Side-chain replacements in a minibinder against a PadR family regulator

The target was a PadR family transcriptional regulator from Natrialbaceae.

Target sequence: MEQRELAKLGILGVLAETESATIESVHKLLTHNFGRYWGASTGILVPTMNQLKTDGYVEQVSVDGSDVAYRMTDPGRDHLQSLLTATIEDVSDPSSRPVLMIKLGYLHHLSVSAQREEIQQLKDQLRSERENVRSLQDLHATEIDDRDASGYRRELYDLRIRIIDALLEWLATVEPPRISEH

Starting binder sequence: FSREFFRMLEEIYNLMEEKGVSEEIKERIIKIWGELGEELWFMEQNLPEDSEEFKRRFSSIMDILEELKREVEQ

Computed backbone of the complex, before any changes:
């Protein structure tokens, strides 16, 4: 996801939980919730907020005489739904980590059934990638395990699998229960 | 300090829109102020906000932003 699209998701996610917010408040909340490097440059927030305003997804409101605040419009709320349900193309790619974190951080703005669908889709992608990494690990199983010759490279397959397993375990922990599964 | 910083960014952006600044120039200015935001964050983590050093460096950041604003105005 481009930085601009990621910033749109972050901005709308914050505004779904506040009546209004300044750009500074959006920056602080995203940093607090997702870390300093939440995935987009702090410099993109101003252009991205203004693009959202031009597109009709947010509107400017006056909170006090010196500060400009924004609030999400009804079309903006619909757009947030679209961003939260957008397929992450390669969930195991490090460049997808920011969109994964922000999507999960605001997933509760979807219906419970949509939350389950998104989590299931993520699990399916992760299981598929885990099998792919296991195949690569098996392909290289006959290589000499010599730290001096290859360093840690053979062990990185195991690390990749451990990361996927941690994500799968966490998703199973947070997944909303199905009411019909008594 | 961050409130004043983001207000200045918004002012410059509005001026760039008003003047019809090319997309290329916008991208350069946005990149510059992103680097300034990076520096401000680093200062916030590593310097006391009430120190003279913090205030001097913040003033330098704002001086650079004022220069960018003047360049957009011409």

All structures and binding effects described here were computed, not measured.

The first mutant carried R7->N in binder helix 1, where the arginine had rested against target S66 and formed a salt bridge with target D67. It showed about the same predicted binding as the starting design, which remained the current lead. The asparagine hydrogen-bonded to D67, so a neutral polar contact apparently could stand in for the charge pair.

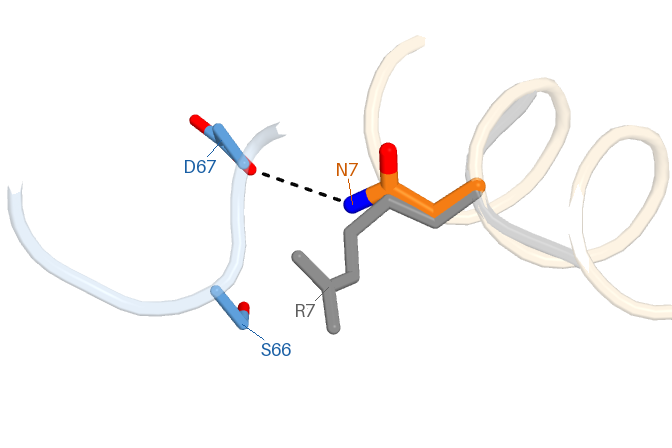
R7->N beside target S66 and D67, with the old side chain gray, the new one orange and target residues blue. The close-ups each come from a single predicted structure, whose polar contacts are dashed; a bond that most other predictions lack is treated as absent in the text.

The next mutant combined R7->K + Y13->H + I30->V. Binder R7 had engaged target S66 and D67, Y13 had covered target V46, P47 and N50, and I30 in helix 2 had touched target P47. With these replacements, the binder's hold was predicted to loosen, and they were dropped. The lysine hydrogen-bonded to the S66 backbone, the histidine kept the tyrosine's partners, and the valine met target I44 and P47, but binder W33 lost P47. Smaller side chains may have enclosed that proline less well, although no replacement was isolated.

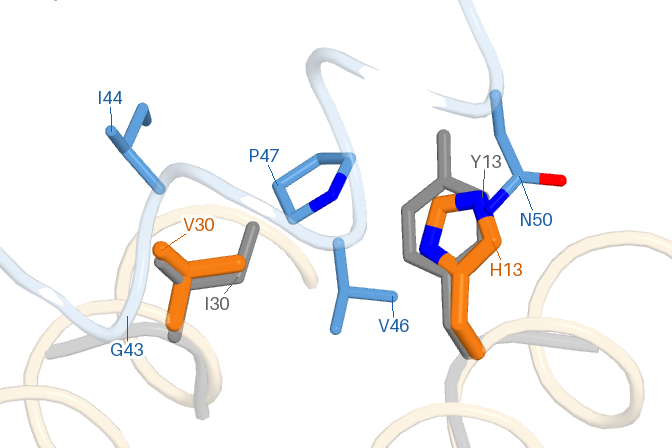
Y13->H and I30->V with target G43, I44, V46, P47 and N50.

G34->K added a side chain in binder helix 2, where glycine had only grazed target S41 and G43. The replacement was predicted to enhance affinity, and this mutant became the current lead. The lysine lay against target I44. Binder R3, F6 and W41 gained contacts with target E24, L45 and G39, respectively, while binder W33 lost target G43. The benefit may have come from this wider resettling of the interface.

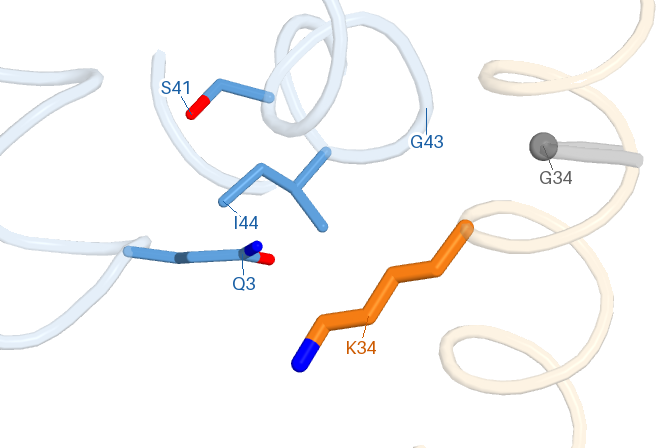
G34->K with target Q3, S41, G43 and I44.

R3->Y + Y13->F + E49->H came next. Binder R3 had touched target E24, hydrogen-bonded to S66 and paired with D67. Binder Y13 had covered target V46, P47 and N50, and the binder's loop residue E49 had no lasting partner. For predicted binding, the combination was strongly detrimental and was discarded. The binder could not be placed reliably on the target, so the cause remained unresolved.

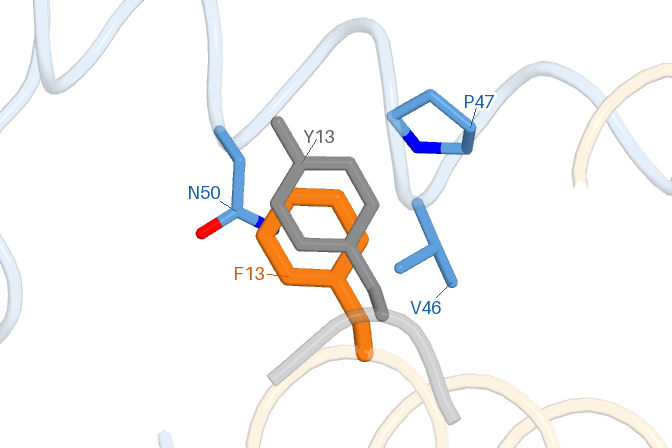
Y13->F with target V46, P47 and N50.

N46->D altered a residue in binder helix 2 that had made no consistent target contact. Judged against the current lead, the computed effect was a large reduction in binding, and the mutant was set aside. No dependable bound arrangement emerged, and the contacts offered no explanation.

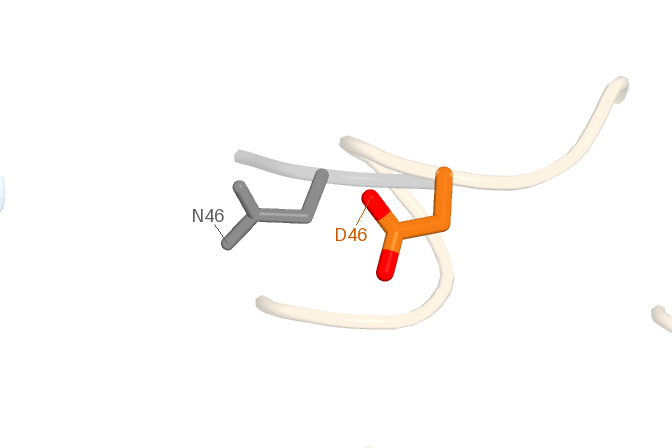
N46->D, with no target residue near enough to be drawn.

K34->L replaced the binder lysine lying against target I44. Modelled binding was severely impaired, so the lysine stayed. The leucine touched target G43 and I44, and its backbone hydrogen-bonded to target S41. Among other shifts, binder W41 traded its packing against target R36 and G39 for a hydrogen bond to the R36 backbone. Reaching I44 was evidently not enough, and the site may prefer a flexible side chain with a charged tip to a branched hydrophobic one.

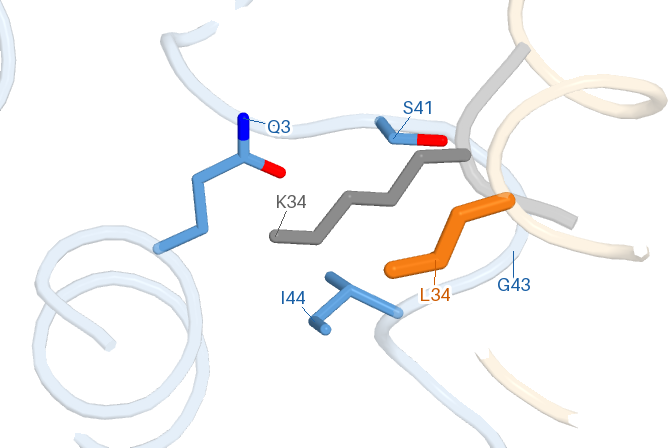
K34->L with target Q3, S41, G43 and I44.

In Y13->W + W33->F + N46->D, the binder's tyrosine had covered target V46, P47 and N50, its tryptophan had touched P47, and its asparagine had no steady partner. This mutant showed improved predicted binding and became the current lead with all three replacements. Binder W13 kept the tyrosine's partners, F33 met target G43 and P47, and D46 remained out of contact. Binder F5 and L9 also reached G43, and the K34 backbone hydrogen-bonded to target S41. Redistributing aromatic bulk may have seated the target helix better, though no single replacement could be credited. The earlier penalty of N46->D was either outweighed or dependent on context.

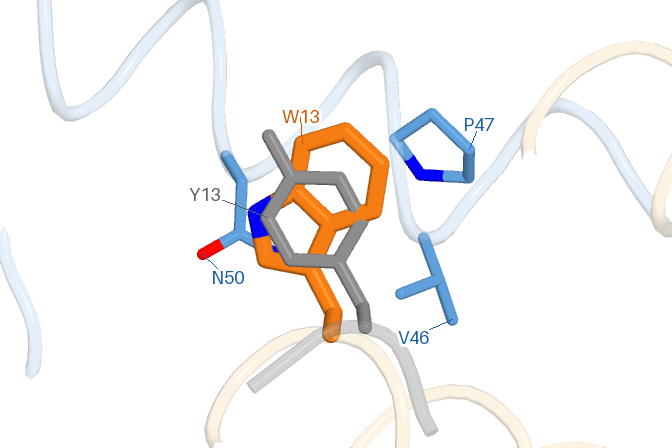
Y13->W with target V46, P47 and N50.

S2->V + R7->N + F33->S changed a binder serine hydrogen-bonded to target E24, the arginine engaging target S66 and D67, and the ring over target G43 and P47. With all three present, the binder's grip was expected to weaken sharply, and none was kept. The valine touched target H27, the asparagine had no stable partner, and the new serine only brushed target S41 and G43. Binder L9 also lost target G43, and W13 lost target V46. Since R7->N alone had been neutral earlier, removal of the ring was a plausible but unproven cause.

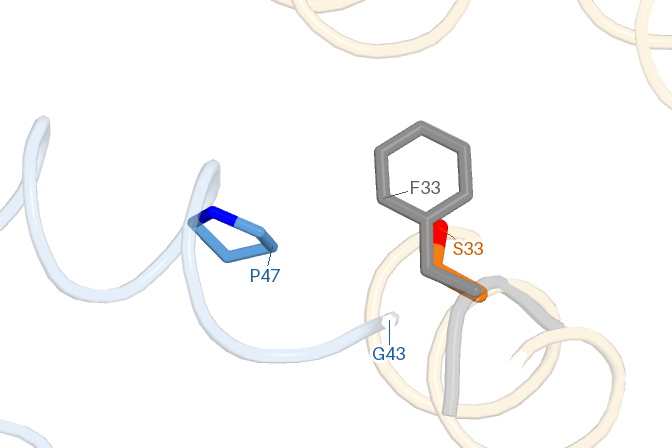
F33->S with target G43 and P47.

E10->Y + I30->N + W41->Y spanned both contacting helices. Binder E10 had touched target V46 and hydrogen-bonded to target Y70, I30 had met target P47, and W41 had leaned on target R36 and Y37. The set was predicted to be highly detrimental to binding and was not adopted. No trustworthy complex was obtained. Crowding at position 10, added polarity at 30 or a smaller ring at 41 could each have contributed.

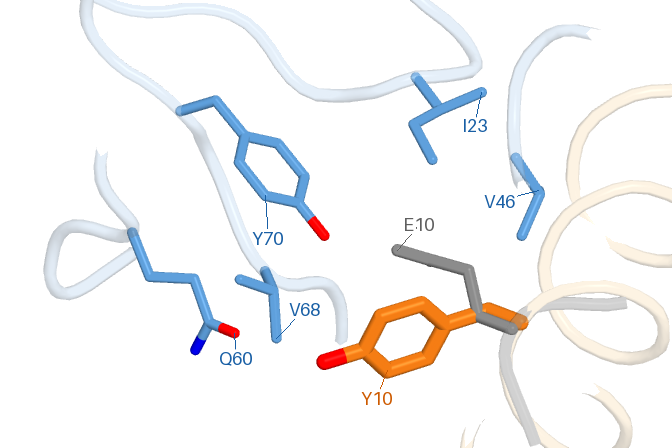
E10->Y with target I23, V46, Q60, V68 and Y70.

Q45->F replaced a glutamine in binder helix 2 that lacked any persistent target contact. Relative to the current lead, the predicted effect on binding was roughly neutral, and glutamine was retained. The ring merely skimmed target R36, probably burying too little surface to matter.

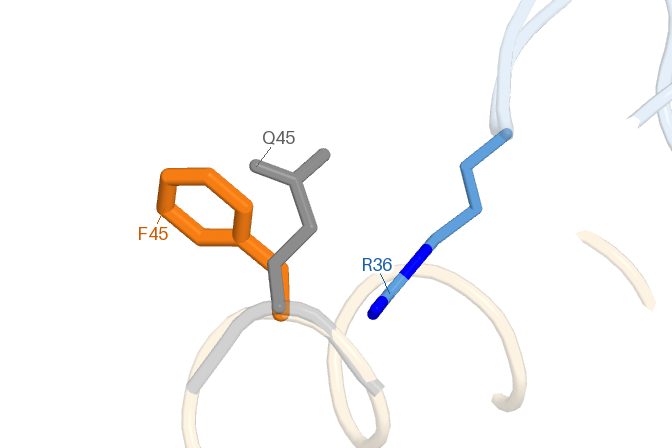
Q45->F with target R36.

S2->A removed the binder hydroxyl that had hydrogen-bonded to target E24. Computed binding was essentially unchanged, and the current lead stood. The alanine made no lasting contact, suggesting that this bond near the end of the chain contributed little, as is common where water competes.

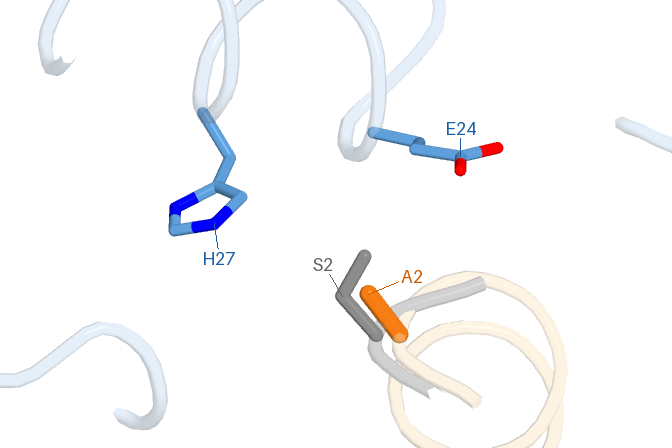
S2->A with target E24 and H27.

L9->S changed the leucine in binder helix 1 that had sat against target G43 and V46. The mutant showed reduced predicted binding and was dropped. The serine kept V46 but not G43, and binder R3 lost target E24. A short polar side chain probably could not fill the space over the target's glycine.

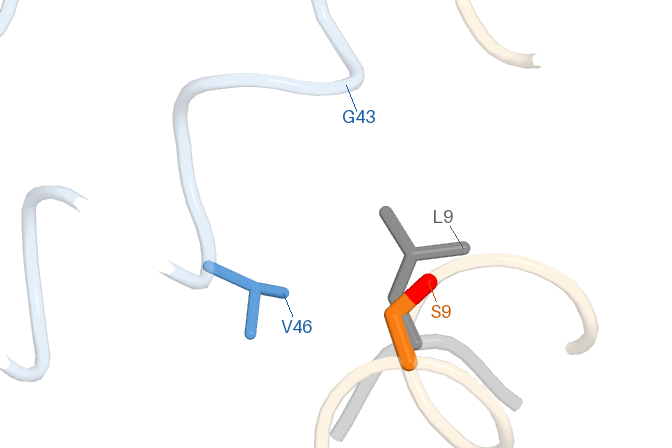
L9->S with target G43 and V46.

R3->G + L9->M + E38->Y followed. Binder R3 had touched target E24 and paired with D67, L9 had covered target G43 and V46, and E38 had met target S41 through packing and a backbone hydrogen bond. This mutant showed little change in predicted binding and was not carried forward. The glycine gave up the salt bridge, the methionine kept both of leucine's partners, and the tyrosine lay against S41 while hydrogen-bonding to target Q3. Methionine seemed an adequate substitute, although gains and losses could have cancelled.

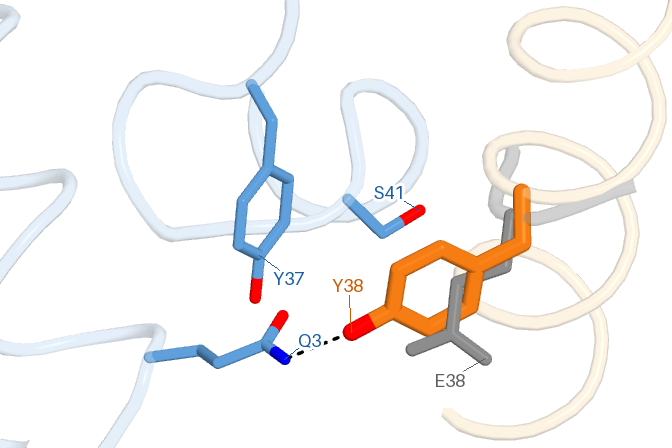
E38->Y with target Q3, Y37 and S41.

L9->A shortened the binder leucine spanning target G43 and V46. With alanine there, the hold was predicted to slacken greatly, so leucine stayed. The alanine reached only V46. Binder F5 lost target G43 and binder R7 lost its salt bridge to target D67, though binder E10 gained target I23. Together with the serine and methionine mutants, this suggested that position 9 needed length as well as nonpolar character.

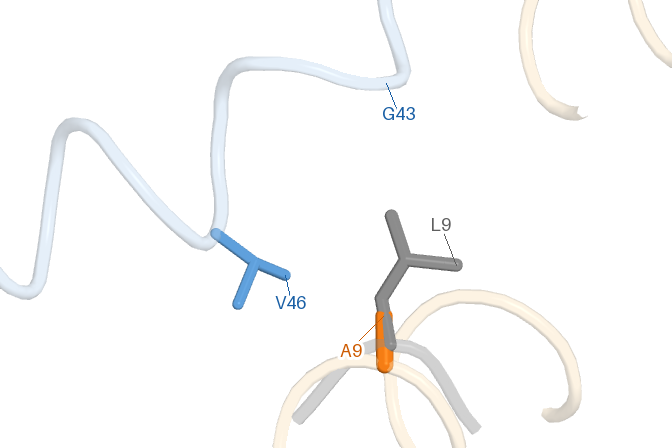
L9->A with target G43 and V46.

F33->L replaced the binder ring resting on target G43 and P47. The replacement was computed to reduce affinity and was rejected. The leucine kept P47 but lost G43. A flat ring probably covered the exposed glycine backbone better, consistent with the earlier mutant bearing serine here.

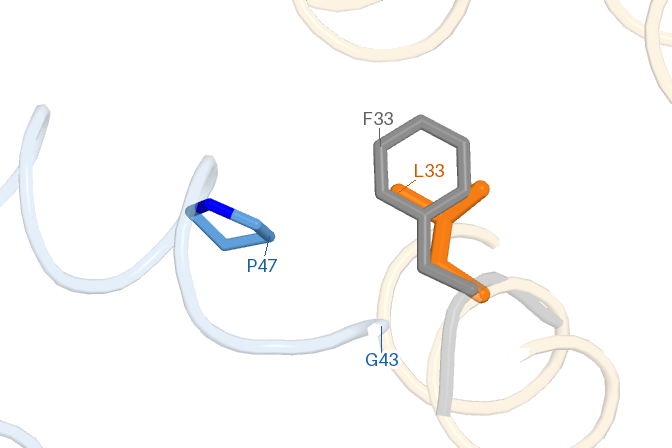
F33->L with target G43 and P47.

The best design overall carried Y13->W + W33->F + G34->K + N46->D. Its predicted binding was far better than that of the start, and its interface was modelled with confidence.

Final binder sequence: FSREFFRMLEEIWNLMEEKGVSEEIKERIIKIFKELGEELWFMEQDLPEDSEEFKRRFSSIMDILEELKREVEQ

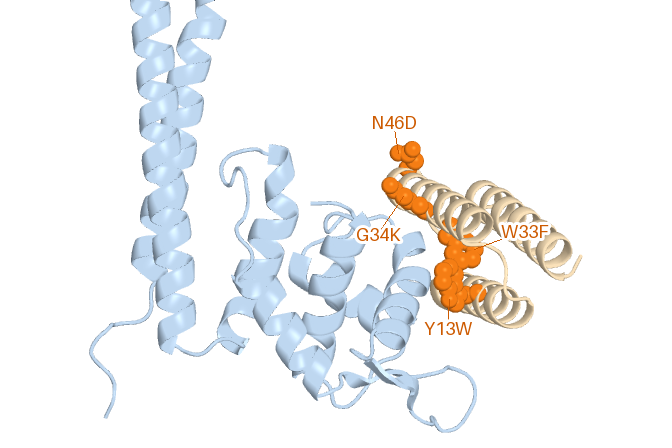
The final complex, with the target pale blue, the binder pale orange and side chains that differ from the start as orange spheres.

The predictions favored a binder that surrounded the target's helical G43, V46 and P47 patch with substantial nonpolar side chains. On the binder, that meant leucine or possibly methionine at 9, tryptophan at 13 together with phenylalanine at 33, and the retained isoleucine at 30. Lysine was preferred to glycine or leucine at binder position 34, near target S41 and I44. The best design also kept binder F6 against target I23, E24 and H27, binder E10 bonded to target Y70, and binder W41 against target R36 and Y37, though none was tested alone. Binder positions 2, 7 and 45 each tolerated a replacement without predicted gain. The changes to avoid were chiefly shortening position 9, removing the ring at 33 and putting leucine at 34.